Interviewer: What is the target, and what is the binder?

Designer: The target is an acetyltransferase from bacteria, and the chain used here may be just one domain of it. Enzymes of this family move an acetyl group from acetyl-CoA onto another molecule. The binder is a nanobody, a single antibody domain that reaches its target mainly through three loops, CDR1 to CDR3.

Interviewer: Here are the two starting sequences, each numbered straight along the chain.
Target: MSEPTITDVPEQHRYEISVDGVRAGLAAYHDSGDQRDFHHTEIDKAFGGQGLASKLIAYALADTKAAGKQIVPSCSFVEAYVAKHPEYAAQ
Starting nanobody: EVQLVESGGGLVQTGDSLRLSCAASGSTSDIYVMAWFRQAPGKQRELVARVLDSGSTYYADFAKVRFTISRDTAKQTVYLQMSSLRPEDTAVYYCAVFTATDDYWGQGTQVTVSS

Co-folded model of the target and the binder:
């Protein structure tokens, strides 16, 4: 299996993860001021069990931090992810 | 661990061009984002531009026309091409990289633009 590819899709307000050119999942967000609110994470069940959601969220949060935005973990996956990675805790 | 070495700063005149370089070494396989920030005296550090490992770029409004960020993945090096420099671009410019778990920062390179 090829290494997954993650891209920003700012016109759709999301990050996408693909495997072999097939979109496997997405992390949707809403920007408000200095905040980026991650409200929905999904991985197609055909791609489940491969750690793709964690890779996708790690990538998206790294980019959000680089942009100087505060992470708002509204969806349960991102909330759990941030709880395990205190470096992303809100300041 | 990632180590960053910036270069290319200096004293230039208004209207000049300058190219900053930042080489990343160490555990570089998980670098998702490479970025340039700047901090002028008495000001907060601000993003100039960033580039994803996909090649997708983002620029602060002040940089969109005059600055170009690029990335050489084989060398794990990020560049900032600055054109039409102005005195208000005077700052320490910092290279930063963002991985799955950590951010890393260079020591900074001074850019001074005289009238």
Where does the nanobody sit?

Designer: It sits on a mostly helical face of the target that includes Ala58, Tyr59, Ala62, Asp63, Lys65 and Ala66, with Glu87 and Tyr88 near one edge and the strand residues Ile6, Thr7 and Asp8 near another. The surface mixes small nonpolar patches with charges. In the starting model, the binder's Arg50 forms salt bridges with target Asp8 and Asp63, and its Asp103 pairs with target Lys65. The binder's Phe98 lies against Lys65 and Ala66, while its Leu52 nestles among Asp8, Tyr59 and Asp63. The structures and the outcomes are computed, not measured: each effect on binding is inferred from how a structure prediction model rates the interface.

Interviewer: Start with CDR3. The first mutant carries Phe98→His. What happens?

Designer: It is predicted to impair binding severely, so the parent sequence stays as it is. Phe98 covers target Lys65 and Ala66 in the parent, whereas His98 has no reliably placed contacts in the model. A likely reason is that histidine is smaller and more polar than phenylalanine, so it suits this greasy contact less well.

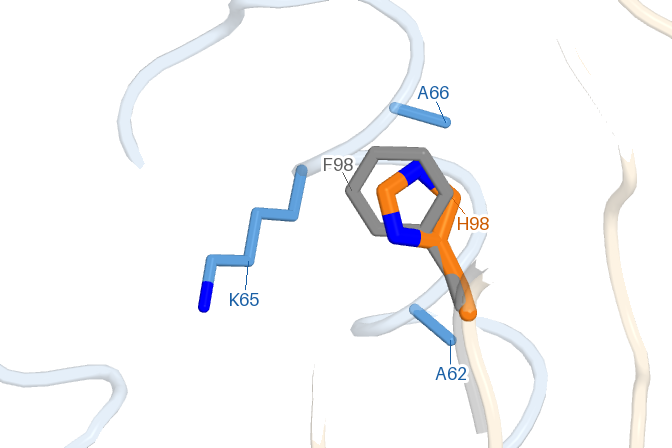
Phe98→His laid onto the earlier design's pose, with the old side chain in gray, the new one in orange and target residues Ala62, Lys65 and Ala66 in blue. The close-ups each come from a single predicted structure, whose polar contacts are dashed; the description keeps to bonds found in a majority of the models.

Interviewer: The next mutant keeps that position nonpolar, with Phe98→Val. How does it do?

Designer: It comes out far behind in the prediction, and Phe98 is retained. The phenylalanine's contacts with target Lys65 and Ala66 are not replaced by any that the model places with confidence. Valine is nonpolar but much smaller, so it probably covers too little of this patch.

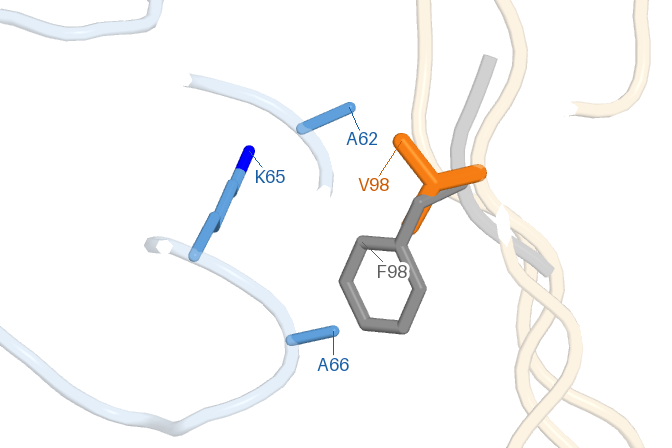
Phe98→Val laid onto the earlier design's pose, beside target residues Ala62, Lys65 and Ala66.

Interviewer: Move to CDR2, where the edit is Leu52→Ile. Does so small a change matter?

Designer: Predicted binding is greatly reduced, and the parent sequence keeps Leu52. That leucine packs against target Asp8, Tyr59 and Asp63, but the model gives no dependable position for Ile52. The two residues match in size and polarity, so the difference may lie in shape: isoleucine branches closer to the backbone.

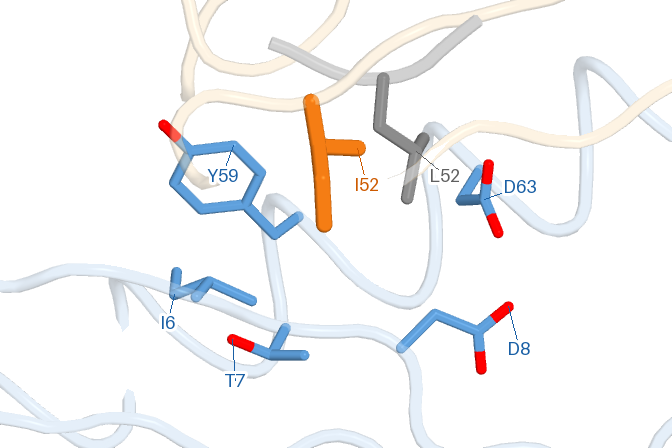
Leu52→Ile, with target residues Ile6, Thr7, Asp8, Tyr59 and Asp63.

Interviewer: Now a double mutant, Arg50→Glu + Asp103→Leu. What do the predictions say?

Designer: It scores far below the parent sequence, which is unchanged. Arg50 bridges to target Asp8 and Asp63, and Asp103 to target Lys65; neither replacement settles into a trustworthy pose. Glu50 would put a negative charge near two acidic target residues, and Leu103 has no charge to offer the lysine. Both changes look unfavorable, but this mutant cannot divide the blame between them.

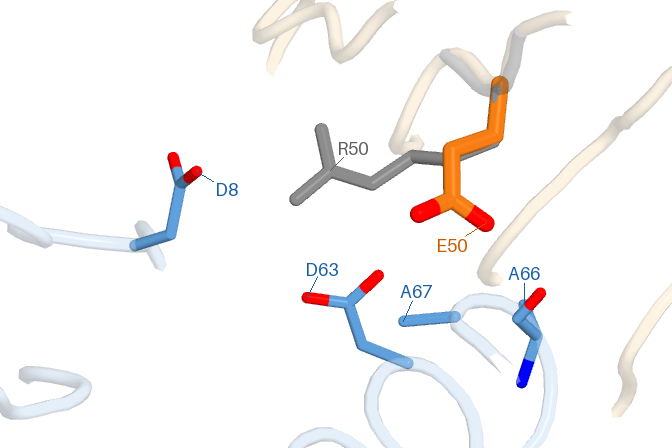
Arg50→Glu laid onto the earlier design's pose, near target residues Asp8, Asp63, Ala66 and Ala67.

Interviewer: Back at position 52, the edit is Leu52→Phe. What does an aromatic ring do there?

Designer: It is predicted to diminish binding by a wide margin, so leucine stays. Leu52 touches target Asp8, Tyr59 and Asp63, and the model cannot say with confidence where Phe52 would go. Phenylalanine is bulkier, and the space that holds leucine may not accommodate it.

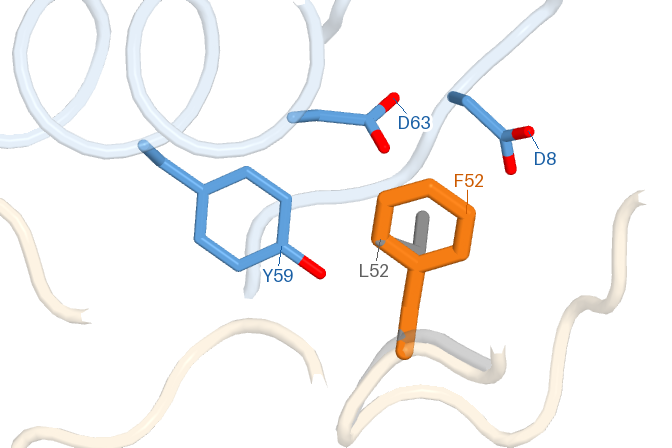
Leu52→Phe laid onto the earlier design's pose, with target residues Asp8, Tyr59 and Asp63.

Interviewer: The next edit stands alone: Asp103→Asn. Is the charge important?

Designer: The mutant falls far behind in the prediction, and Asp103 remains. In the parent sequence it makes a salt bridge with target Lys65, but Asn103 has no contact that can be read reliably. Asparagine is nearly the same size yet uncharged, so the likely loss is the charge pairing with lysine.

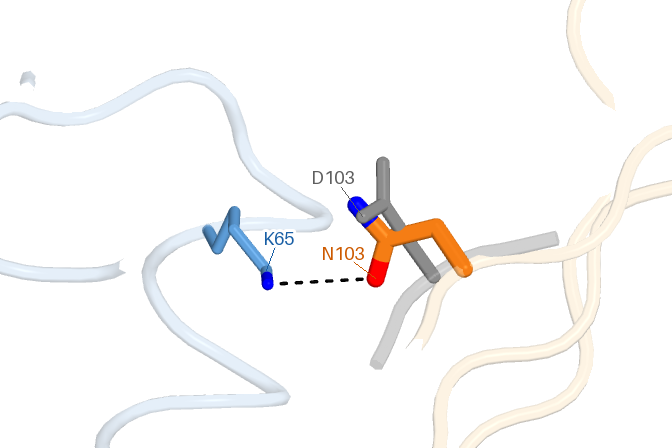
Asp103→Asn, facing target residue Lys65.

Interviewer: Phe98→Tyr keeps the ring and adds a hydroxyl group. Where does that land?

Designer: Predicted binding is again much reduced, and the parent sequence does not change. Phe98 rests on target Lys65 and Ala66, while Tyr98 lacks a firmly predicted placement. Since the ring is still there, the added polar group is the probable problem.

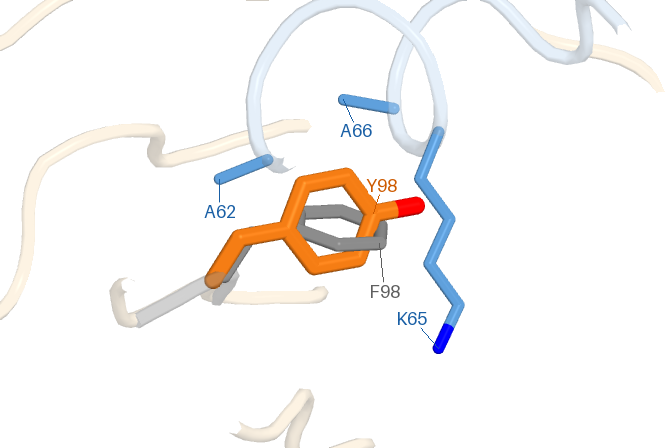
Phe98→Tyr laid onto the earlier design's pose, near target residues Ala62, Lys65 and Ala66.

Interviewer: The same edit then comes with a partner, Tyr58→Lys + Phe98→Tyr. Does the pair behave differently?

Designer: No, it also scores far below the parent sequence, which carries on untouched. Tyr58 has no steady target contact to lose, whereas Phe98 does, against Lys65 and Ala66. Neither new side chain is placed with confidence. Phe98→Tyr alone already gives a large predicted loss, so this pair says little about Lys58.

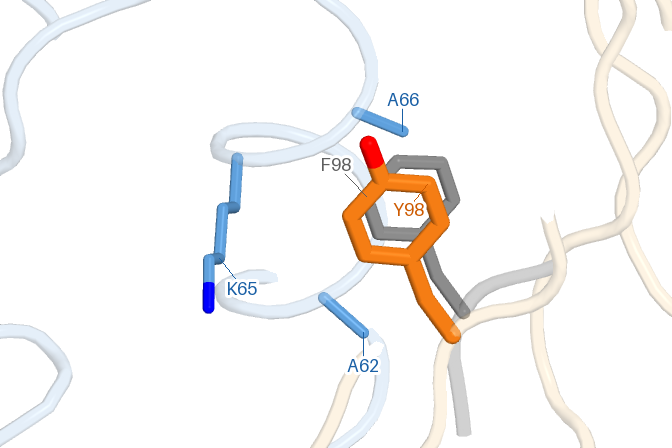
Phe98→Tyr in the double mutant, with target residues Ala62, Lys65 and Ala66.

Interviewer: Two smaller changes come next, Asp30→Ser + Ser54→Gly. What is their effect?

Designer: Together they are predicted to impair binding badly, so neither is kept. Asp30 makes no lasting contact in the parent sequence, and Ser54 only grazes target Ile6, Thr7 and Tyr59. The model finds no secure position for either replacement. Such light contacts do not explain so large a drop, and the edits are not separated.

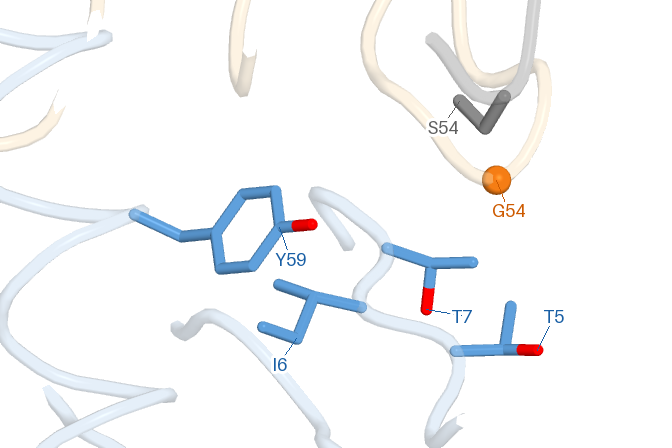
Ser54→Gly, close to target residues Thr5, Ile6, Thr7 and Tyr59.

Interviewer: What about Ser56→Asn + Phe98→His?

Designer: This mutant comes out far behind, and the parent sequence holds. Ser56 hydrogen-bonds to target Asp8, and Phe98 packs on Lys65 and Ala66; with both edits in place, neither site has a contact the model stands behind. His98 is already heavily unfavorable on its own, so the effect of Asn56 remains unknown.

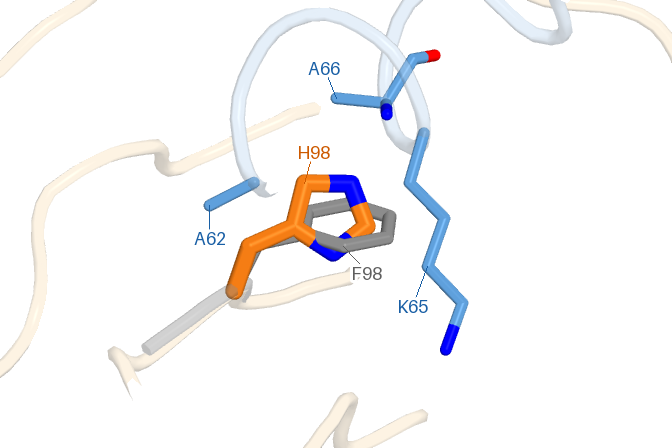
Phe98→His from the double mutant, laid onto the earlier design's pose beside target residues Ala62, Lys65 and Ala66.

Interviewer: Further along CDR3, the edits are Thr99→Leu + Ala100→Val. How do they fare?

Designer: Predicted binding drops sharply, and both original residues stay. Thr99 lightly brushes target Ala62 and Tyr88, while the backbone of Ala100 hydrogen-bonds to Tyr88. The model is unsure where Leu99 and Val100 sit. Both are larger than what they replace, so crowding is possible, but the pair does not show which edit does the harm.

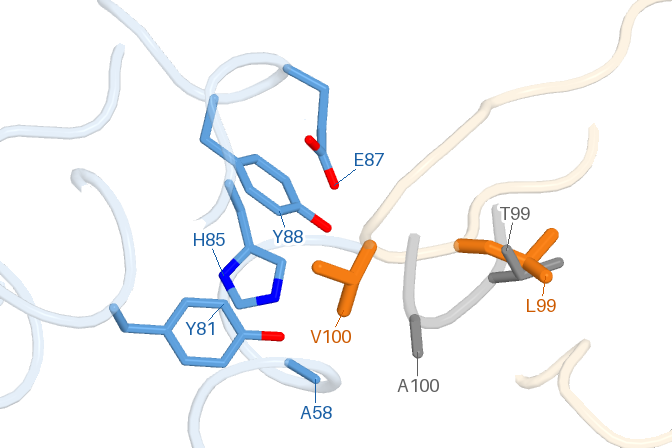
Thr99→Leu and Ala100→Val laid onto the earlier design's pose, with target residues Ala58, Tyr81, His85, Glu87 and Tyr88.

Interviewer: Next is Tyr58→Leu + Thr101→Lys. Is this pair any use?

Designer: Yes, it is predicted to improve binding, and both edits enter the parent sequence. Position 58 has no steady target contact before or after, and position 101 touches target Glu87 only lightly in both cases. Elsewhere, the binder's Tyr32 gains packing on target Ala62. Lys101 brings a positive charge near an acidic residue, which may help, but the two edits' shares cannot be told apart.

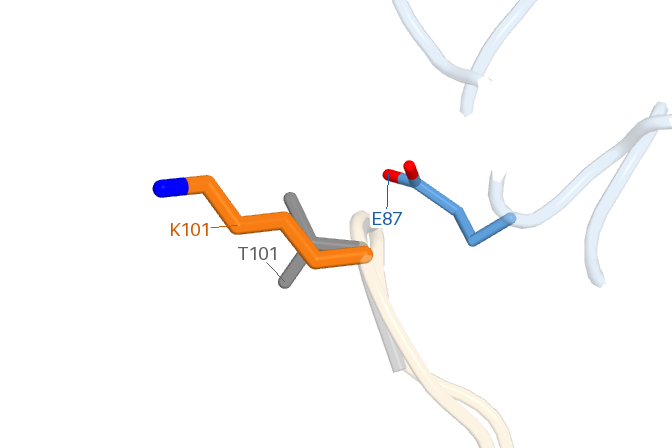
Thr101→Lys, near target residue Glu87.

Interviewer: On that updated parent, the edit is Asp102→Ser. What changes?

Designer: The mutant scores above the parent sequence, so Ser102 is carried forward as well. Neither Asp102 nor Ser102 has a steady target contact. Elsewhere, the binder's Ser54 gains packing on target Thr7, while Tyr32 loses its packing on Ala62. One contact gained and one lost do not explain the improvement.

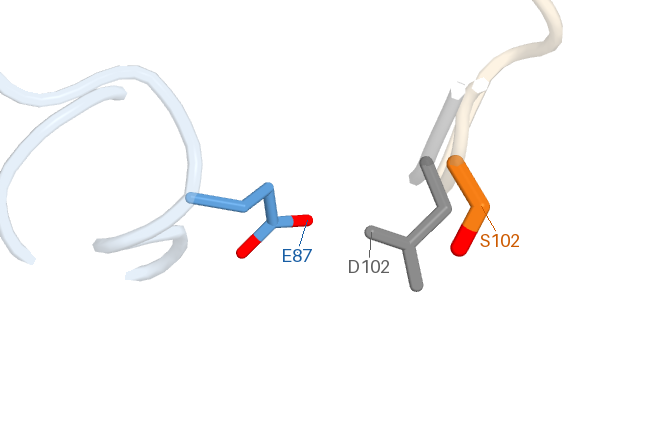
Asp102→Ser, with target residue Glu87.

Interviewer: With Ser102 in place, consider Tyr32→Leu + Arg50→Ser. What is the verdict?

Designer: The pair is predicted to weaken binding greatly, and the parent sequence keeps Tyr32 and Arg50. Tyr32 packs on target Ala58 and Tyr59, and Arg50 holds its salt bridges to Asp8 and Asp63. Neither substitute gets a confident placement. Serine cannot supply arginine's positive charge, a plausible part of the loss, though the contribution of Leu32 is not isolated.

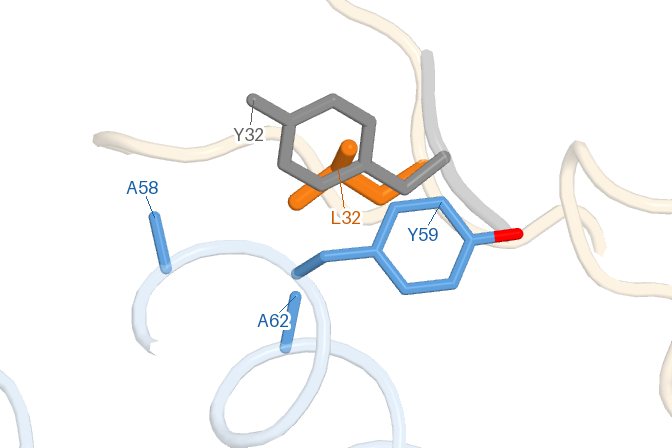
Tyr32→Leu laid onto the earlier design's pose, near target residues Ala58, Tyr59 and Ala62.

Interviewer: Ser54 now has a firmer contact. What does Ser54→Leu do?

Designer: Predicted binding is essentially unchanged, and the parent sequence retains serine. Ser54 hydrogen-bonds to target Thr7 and packs on it; Leu54 merely skims Ile6 and Thr7. Leucine's extra nonpolar surface may offset the lost hydrogen bond, leaving no clear preference.

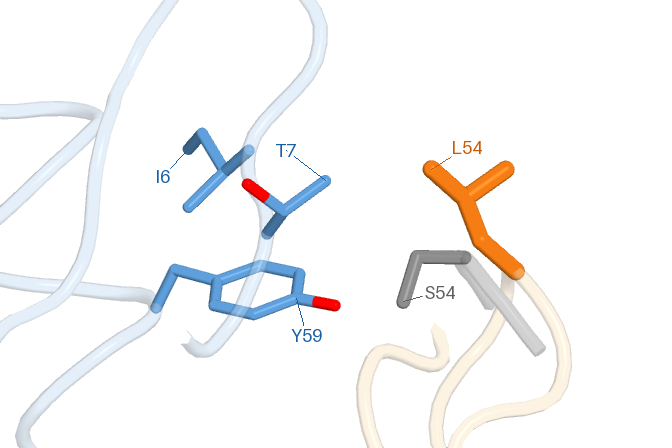
Ser54→Leu, with target residues Ile6, Thr7 and Tyr59.

Interviewer: Leu52→Phe returns, this time on the updated parent. Does the new background rescue it?

Designer: It does not: the mutant is again far behind in the prediction, and Leu52 stays. The leucine still packs on target Asp8, Tyr59 and Asp63, and Phe52 still has no position the model trusts. The earlier inference holds, that the larger ring fits poorly.

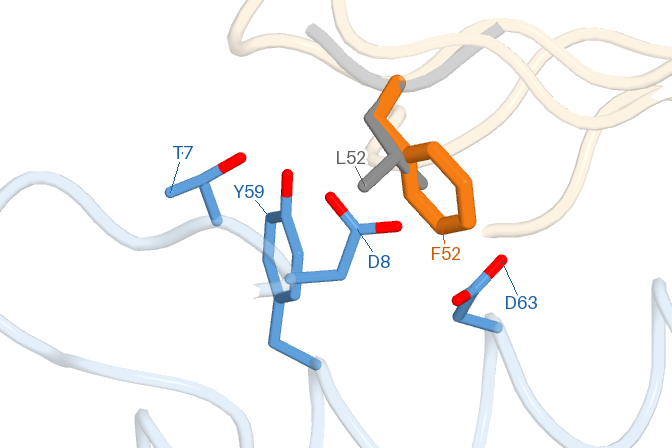
Leu52→Phe laid onto the pose of the updated parent, near target residues Thr7, Asp8, Tyr59 and Asp63.

Interviewer: And Leu52→Tyr?

Designer: That edit is also predicted to cut binding heavily, leaving the parent sequence as it stands. Leu52's contacts with target Asp8, Tyr59 and Asp63 give way to an uncertain placement for Tyr52. Tyrosine is both larger and more polar than leucine, and either property could count against it.

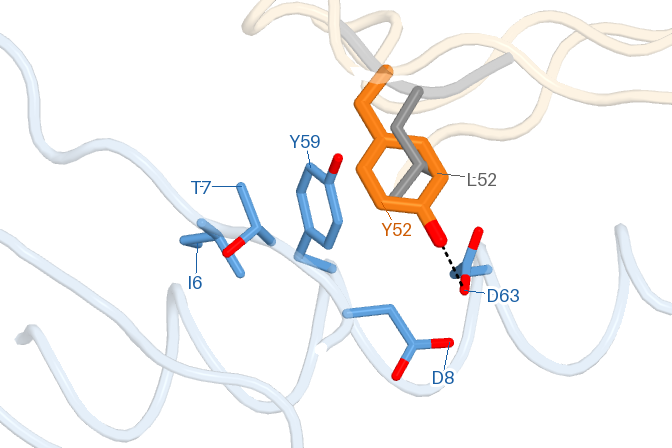
Leu52→Tyr, with target residues Ile6, Thr7, Asp8, Tyr59 and Asp63.

Interviewer: Which sequence is the overall best?

Designer: The best is the parent sequence as it now stands, with Tyr58→Leu, Thr101→Lys and Asp102→Ser. It scores far above the starting nanobody, though the model is only moderately confident in its interface.
Final nanobody: EVQLVESGGGLVQTGDSLRLSCAASGSTSDIYVMAWFRQAPGKQRELVARVLDSGSTLYADFAKVRFTISRDTAKQTVYLQMSSLRPEDTAVYYCAVFTAKSDYWGQGTQVTVSS

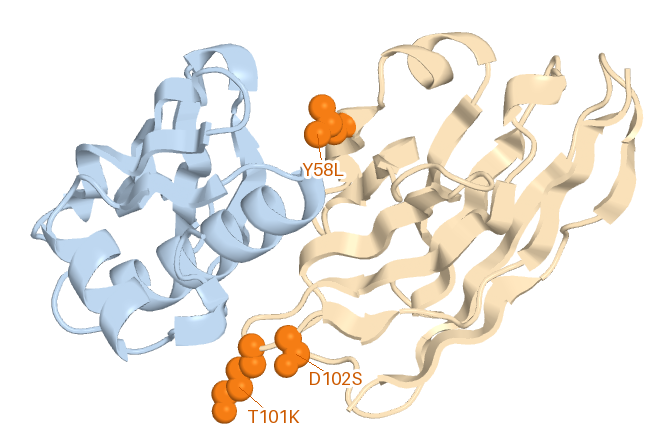
The whole final complex, with the target in pale blue, the binder in pale orange and the side chains that differ from the start shown as orange spheres.

Interviewer: So what does this target want from a binder?

Designer: The predictions favor phenylalanine at binder position 98, against target Ala62, Lys65 and Ala66: histidine, valine and tyrosine all fall far short. They favor leucine at 52, beside Asp8, Tyr59 and Asp63, where isoleucine, phenylalanine and tyrosine all do badly. Both spots seem to want a nonpolar side chain of a particular size and shape.

Charge matters too. Asp103 suits target Lys65, and even uncharged asparagine is heavily disfavored there. A positive residue at 50 makes sense opposite Asp8 and Asp63, but Arg50 is only ever changed alongside another residue, so that lesson is less certain. The same caution covers Tyr32, Ser56 and Ala100, whose contacts are worth keeping until single edits test them.

Interviewer: Where is there room to change things?

Designer: Mostly at the rim. Position 54 accepts serine or leucine about equally, while glycine is tried only together with a change at 30. Leu58 and Lys101 help as a pair, and Ser102 helps on top of them, although none of the three makes a strong direct contact. The predictions therefore favor holding the central contacts fixed, avoiding polar or poorly sized replacements at 98 and 52, avoiding loss of the negative charge at 103, and looking for gains around the edge.